The starting design was a 115-residue nanobody directed against a DUF1893 domain-containing protein from a Spirochaetales bacterium.

Target sequence: MNRTTLPSWLIQRSLPKGISLQVLDNDQHILFESTGKWLHPLLELERYVITHPLDTKTLFLHDRVTGRAAAALTVLLGFSCVKSKVLSKSAELLFTRYSVAYAFDEMVDRIDCMTEQLIDDSMTLETIRRMIENRITTKC

Starting nanobody sequence: EVQLVESGGGLVQAGESLRLSCAASGSVSSLYLMGWYRQPPGKQREGVAAIVLGEEPQYAESVKGRFAISKANAKNTVYLQMNSLRPEDTAVYYCKVMGPLGQYWGQGTQVTVSS

Modelled complex:
């Protein structure tokens, strides 16, 4: 797979109404989806991957809103190809750092939520993941 | 660039115990998940137990109370203690790790439980 390019079908794709996250294969079969808010879809996916082997390196993640916390989880889950409807600049920096191929419909400077205000660009993936766990009951 | 080697499999009788180990080497910093999966004969690979960074160990319902996962951080090694083994536990057991460089699988170790 060419990790510097995304397939056109993903770049041009829109999430179905009411769906916040989907995982797709090369044939565009939906292997996982969620209607959850904030980081909950990625945390649900984490639980799913623990009990169901998914080769996330070869799969495609389509997320509605990707801030730096979501980008950290996406990298930790092993995705290398991602489409976001809304992507923050700090999330883009993280994807670039970890060589994740990405596309987006809209770029924003920062996702407006309390968890994103606590994350700075110097934090490791491990530190971000632990902070997410400590704040899992907090709305974004 | 992570290598995983499983060991500790074998043939045992129902009710006996086995301890599997999985040693990780290579680029092993920042491992996020370390876990055990199994593939029973003629079936798809399924999750057994996992340790996720910052969380308590997690188990498949079929092994709760019988299996215990643990980690020796200094050795980058994860263990699966399997007690009260049943013929249904017969499978190739695979170690899996996950981190920023992706997901990695071991070669597998056979566990066979005879009645």

Every structure and binding outcome described here was predicted by computation rather than measured. Residues are numbered sequentially along each chain, not by an antibody numbering scheme.

The nanobody sat against a largely helical surface, using its framework as well as its three CDR loops. Binder L33, Y37 and V52 gathered around target I50, while binder Y37, R45 and W105 lay against target P53. In CDR1, Y32 hydrogen-bonded to target E46. CDR2 reached a charged patch containing target E126, R129 and E133, and CDR3 covered target V75, L77 and Y98. Each candidate was made from, and compared with, the best design so far, called the parent sequence.

## Candidate 1

Three binder mutations were made: L to Y at position 53, M to H at position 98 and P to S at position 100. L53 had rested against target E126, M98 against target V49 and L77, and P100 against target V75 and Y98.

Predicted affinity declined from that of the parent sequence, which was kept. The candidate could not be placed on the target with confidence. Putting polar residues in two nonpolar CDR3 contacts may have been costly, but the three effects could not be separated.

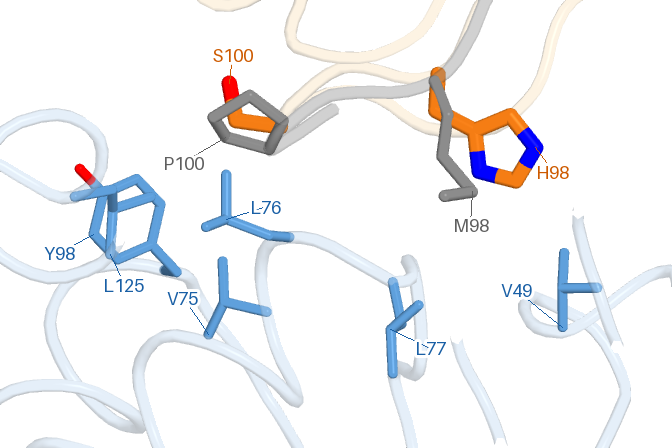
The P100S and M98H mutations, laid onto the parent's pose, are shown with old side chains in gray, new ones in orange and target residues, including V49, V75, L77 and Y98, in blue. The close-ups each come from a single predicted structure, whose polar contacts are dashed; some don't hold up in repeat predictions, and the text doesn't count them.

## Candidate 2

The mutations were S to N at position 30, L to M at position 101 and G to Q at position 102. None of the original residues had touched the target consistently.

Together, these changes increased the binder's predicted affinity, and the candidate became the parent sequence. M101 now reached target S80, and binder Q103 gained a contact with target D55, while N30 and Q102 made no lasting contact. Flexible methionine may have extended the CDR3 footprint, although its contribution was not isolated.

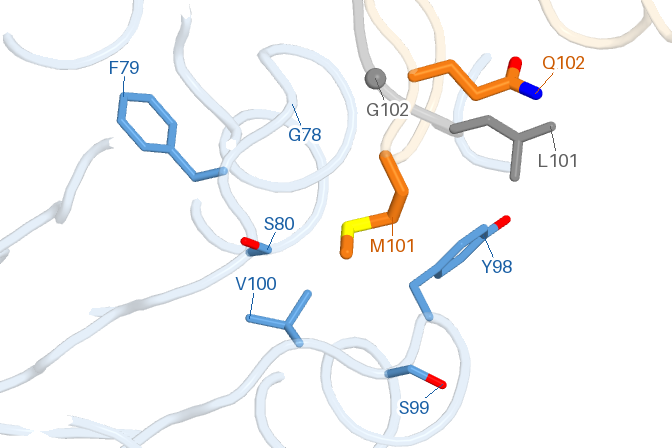
The L101M and G102Q mutations are shown near target G78, F79, S80 and V100.

## Candidate 3

CDR2 received V to I at position 52 and Q to H at position 58. V52 had leaned on target I50, which Q58 only grazed.

Compared with the parent sequence, the pair produced tighter predicted binding and was carried forward. I52 touched target E46 as well as I50, and H58 settled against target I50. Elsewhere, binder M101 gained target V100, and binder Q103 lost target D55. An extra methylene group and a flat ring plausibly enclosed the exposed isoleucine more fully.

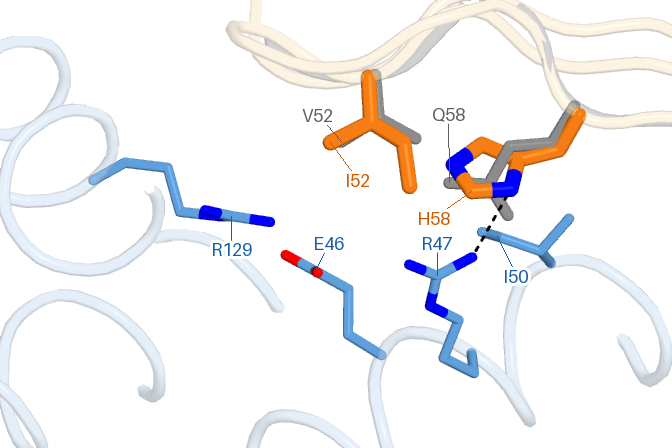
The V52I and Q58H mutations are shown beside target E46, R47 and I50.

## Candidate 4

This candidate combined Y to S at position 32 with P to G at position 100. Y32 had hydrogen-bonded to target E46 and lain against both it and L76. P100 by now rested on target Y98 and L125.

The model suggested that affinity was far lower than before, and neither mutation was kept. No reliable binding pose emerged. Both mutations removed a ring from the interface, and glycine probably loosened CDR3 as well, so either could have been responsible.

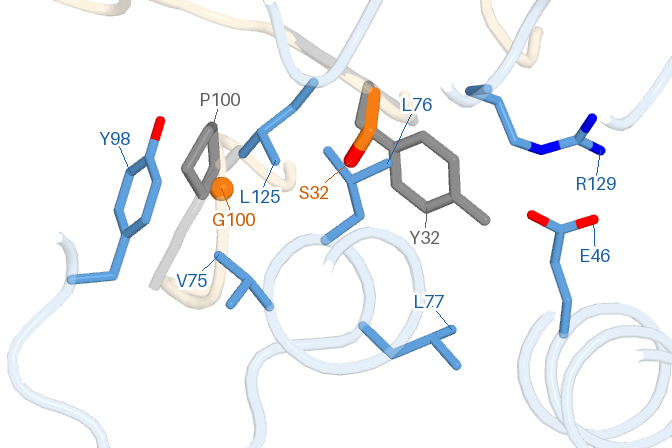
The Y32S and P100G mutations are laid onto the parent's pose near target E46, L76, Y98 and L125.

## Candidate 5

The only mutation was P to W at position 100, replacing the proline that lay against target Y98 and L125.

The prediction was a decline in affinity, so the parent sequence stood. Despite its large surface, W100 held no consistent contact with the target. The site seemed to suit a compact ring, and proline's constraint on the backbone may also have shaped the loop.

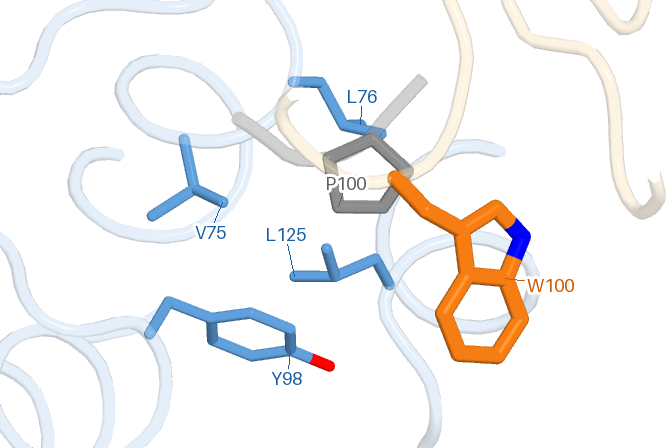
The P100W mutation is shown with target V75, L76, Y98 and L125.

## Candidate 6

Here I to M at position 52 was paired with H to Q at position 58, the latter restoring the starting residue. I52 had touched target E46 and I50, and H58 had touched target I50.

These changes decreased the binder's predicted affinity and were discarded. M52 and Q58 touched the same target residues as their predecessors, so the contacts did not explain the loss. A branched side chain and a ring may simply have fitted more snugly than two flexible chains.

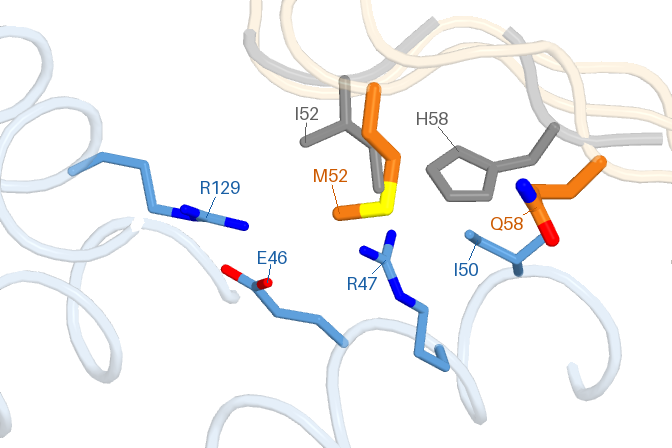
The I52M and H58Q mutations are shown around target E46 and I50.

## Candidate 7

The mutations were L to I at position 33, A to D at position 50 and E to I at position 55. L33 and A50 had only brushed target I50. E55 had formed a salt bridge with target R129 and touched target E133, lying close to the like charges of that residue and target E46.

Relative to the parent sequence, the combination gave looser predicted binding and was not retained. I33 and D50 both met target I50, and D50 formed a salt bridge with target R47. I55 still touched target E133 but could not pair with arginine. Binder M98 and Q103 gained contacts, whereas binder H58 lost target I50, and binder Y37 lost target P53 and its hydrogen bond to the target V49 backbone. The new charge pair apparently did not repay these losses.

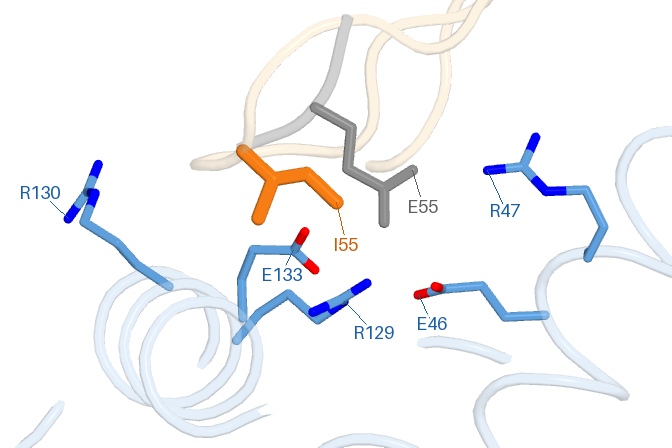
The E55I mutation is shown among target E46, R129, R130 and E133.

## Candidate 8

A single CDR3 mutation was made, G to L at position 99. The glycine had made only glancing contact with target V75 and L76.

The model placed affinity far higher than before, and this candidate became the parent sequence. L99 itself merely skimmed target L76, and binder M101 added a contact with target G78. Such modest changes did not account for so large a gain. Replacing glycine restricts the backbone, which may have held CDR3 in a shape suited to the target.

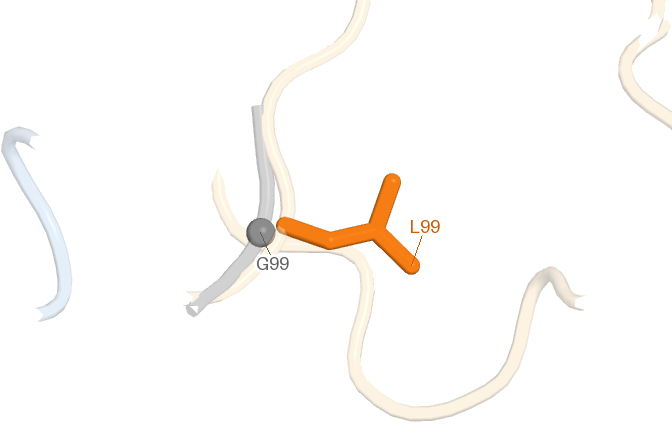
The G99L mutation is shown, with no target residue close enough to be drawn.

## Candidate 9

The mutation was P to L at position 57, a CDR2 residue with no persistent target contact.

Predicted affinity improved on that of the parent sequence, and the mutation was carried forward. L57 also stayed clear of the target, but its neighbors shifted. Binder E55 exchanged its salt bridge with target R129 for one with R130 and moved away from target E46 and E133. The backbone of binder L53 hydrogen-bonded to target R130, and binder L33 closed onto target I50. Removing proline probably let CDR2 find a better match to the charged patch.

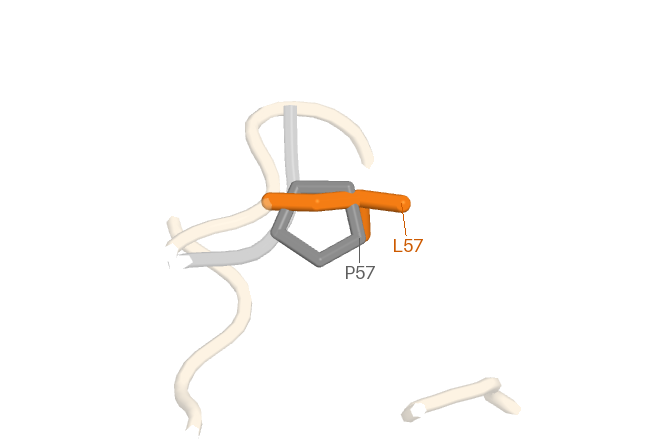
The P57L mutation is shown, with no target residue near enough to appear.

## Candidate 10

This candidate carried A to L at position 50, L to E at position 53 and H to Y at position 58. A50 had grazed target I50, and H58 had rested on it. L53 had lain along target E126, R129 and R130, with its backbone hydrogen-bonded to R130.

The three changes greatly decreased predicted affinity, and the parent sequence was kept. L50 contacted target I50, while Y58 shifted to target T51. E53 lost target R130 and brought a negative charge close to target E126. Binder Y37 lost its hydrogen bond to the target V49 backbone, and binder I52 lost target E46, although binder E56 escaped that residue's like charge. Repulsion at position 53 and crowding around target I50 were both plausible causes.

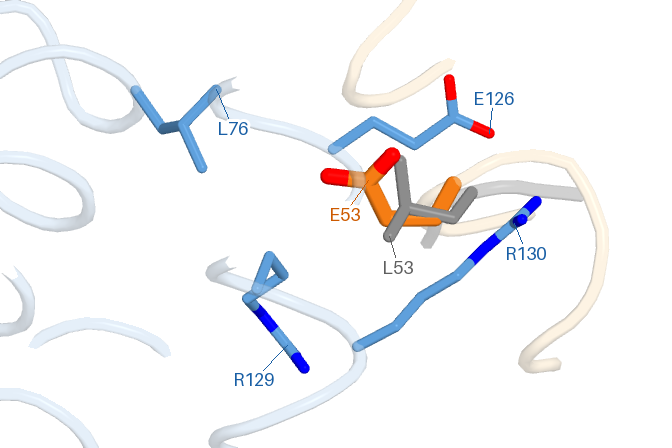
The L53E mutation is shown with target E126, R129 and R130.

## Candidate 11

The mutation was L to V at position 99, where leucine had just skimmed target L76.

Compared with the parent sequence, valine produced roughly equivalent predicted binding, and leucine was retained. V99 touched target L76 just as lightly, and binder M101 lost target G78, evidently at little cost. The result was consistent with position 99 supporting the loop, a task either aliphatic side chain could perform.

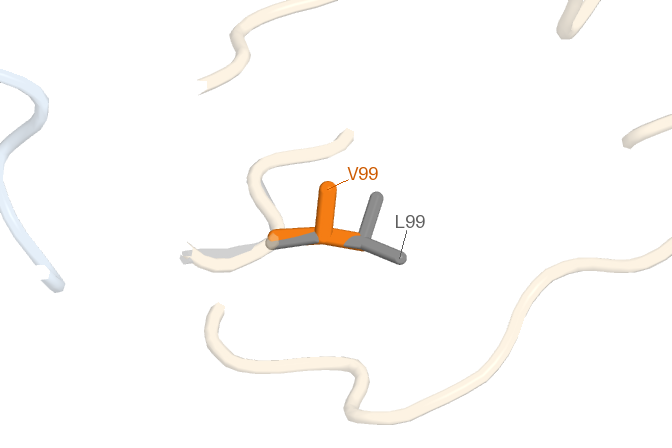
The L99V mutation is shown, with no target residue within drawing range.

## Candidate 12

Y to V at position 32 was combined with L to D at position 99. Y32 had supplied its hydrogen bond to target E46 and its ring contacts with E46 and L76, while L99 lay at the edge of target L76.

The model suggested much lower affinity than before, and the candidate was set aside. Its placement on the target was uncertain. Valine could not reproduce tyrosine's hydrogen bond, and aspartate put a charge near a nonpolar surface, but neither effect was tested alone.

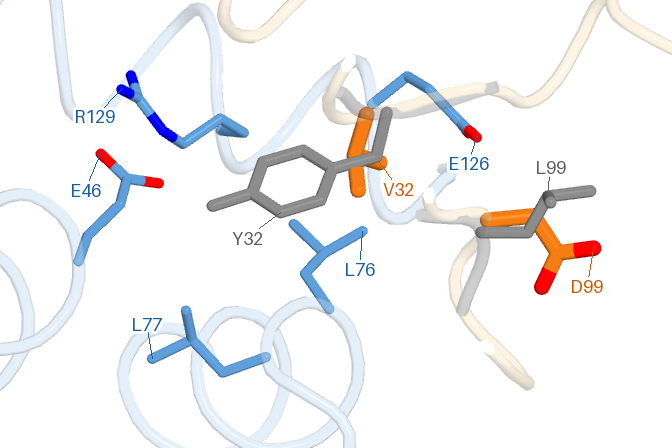
The Y32V and L99D mutations are laid onto the parent's pose near target E46, L76 and L77.

## Candidate 13

The sole mutation was Y to L at position 32, replacing the ring that spanned target E46 and L76.

Predicted affinity fell steeply from that of the parent sequence, so tyrosine stayed. L32 kept target L76 but lost E46 entirely. Binder L33 also lost target I50, and binder I52 and E56 drew away from target E46. Nonpolar bulk alone seemed insufficient to seat this part of the nanobody.

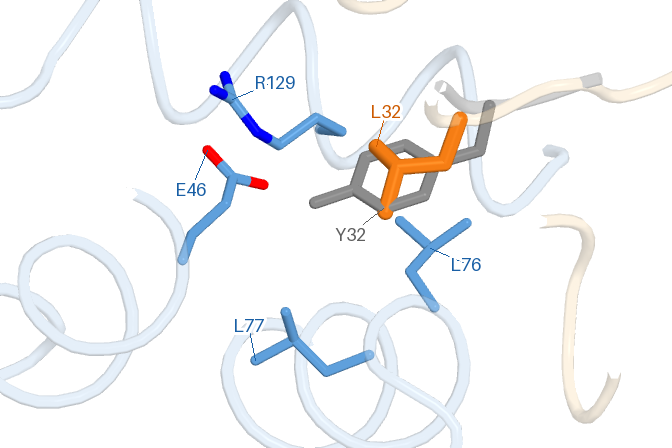
The Y32L mutation is shown with target E46, L76, L77 and R129.

## Candidate 14

The same binder site received Y to T at position 32, again replacing the hydrogen-bond partner of target E46 and the neighbor of target L76.

This change sharply decreased predicted affinity and was not kept. The model found no dependable pose. Threonine has a hydroxyl group but is probably too short to present it as tyrosine did. Taken with the other substitutions here, this suggested that reach, ring surface and hydrogen bonding worked together.

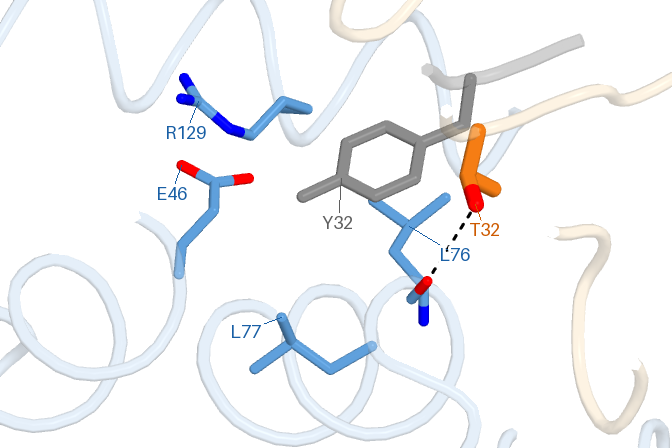
The Y32T mutation is shown beside target E46, L76, L77 and R129.

## Candidate 15

The mutation was M to V at position 101. By this stage M101 touched target V75, G78, S80, Y98 and V100, and shared a backbone-to-backbone hydrogen bond with V75.

Against the parent sequence, valine gave looser predicted binding, and methionine was retained. V101 kept both interactions with target V75 and added a hydrogen bond from its backbone to target K57, but lost the other contacts. The shorter side chain presumably could not span the patch.

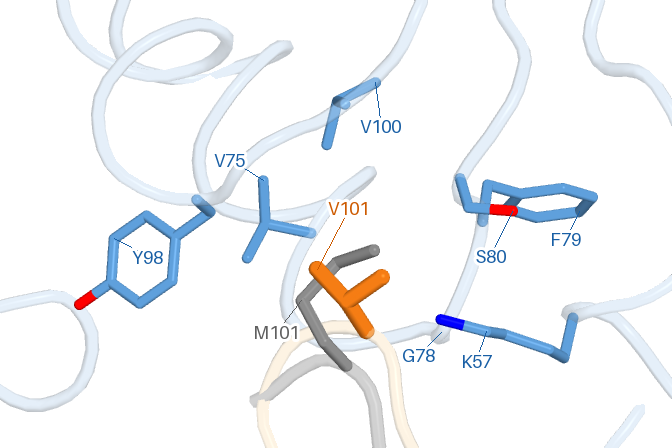
The M101V mutation is shown with target K57, V75, G78, S80, Y98 and V100.

## The resulting design

Candidate 9 was the best overall, with a confidently modelled interface and far better predicted binding than the starting design. It carried the binder mutations S30N, V52I, P57L, Q58H, G99L, L101M and G102Q.

Final nanobody sequence: EVQLVESGGGLVQAGESLRLSCAASGSVSNLYLMGWYRQPPGKQREGVAAIILGEELHYAESVKGRFAISKANAKNTVYLQMNSLRPEDTAVYYCKVMLPMQQYWGQGTQVTVSS

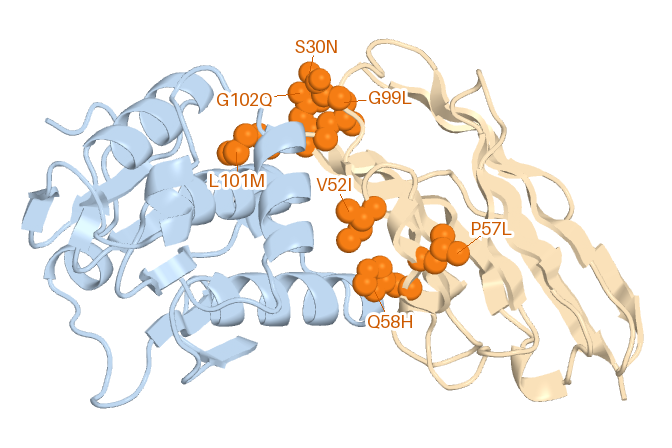
The whole final complex is shown with the target in pale blue, the binder in pale orange and the side chains that differ from the start as orange spheres.

The predictions favored a binder with tyrosine at position 32, bridging target E46 and L76, and a close-fitting collar of L33, Y37, I52 and H58 around target I50. Binder Y37, R45 and W105 covered target P53, although these framework positions were never varied. At the charged patch, the favored arrangement had binder L53 and E55 engaging target R130, with leucine in place of proline at binder position 57. Binder E56 paired with target R129 but remained near the like charges of target E46 and E133.

In CDR3, the predictions favored compact P100 against target Y98 and L125, long M101 across the patch around target V75, and leucine or valine rather than glycine at position 99. They argued against smaller, nonaromatic residues at binder position 32, tryptophan at 100 and a shortened side chain at 101. Less certainly, because these were tried only in combination, they also discouraged an acid facing target E126, polar replacements at binder positions 98 to 100, and added bulk or charge at binder position 50.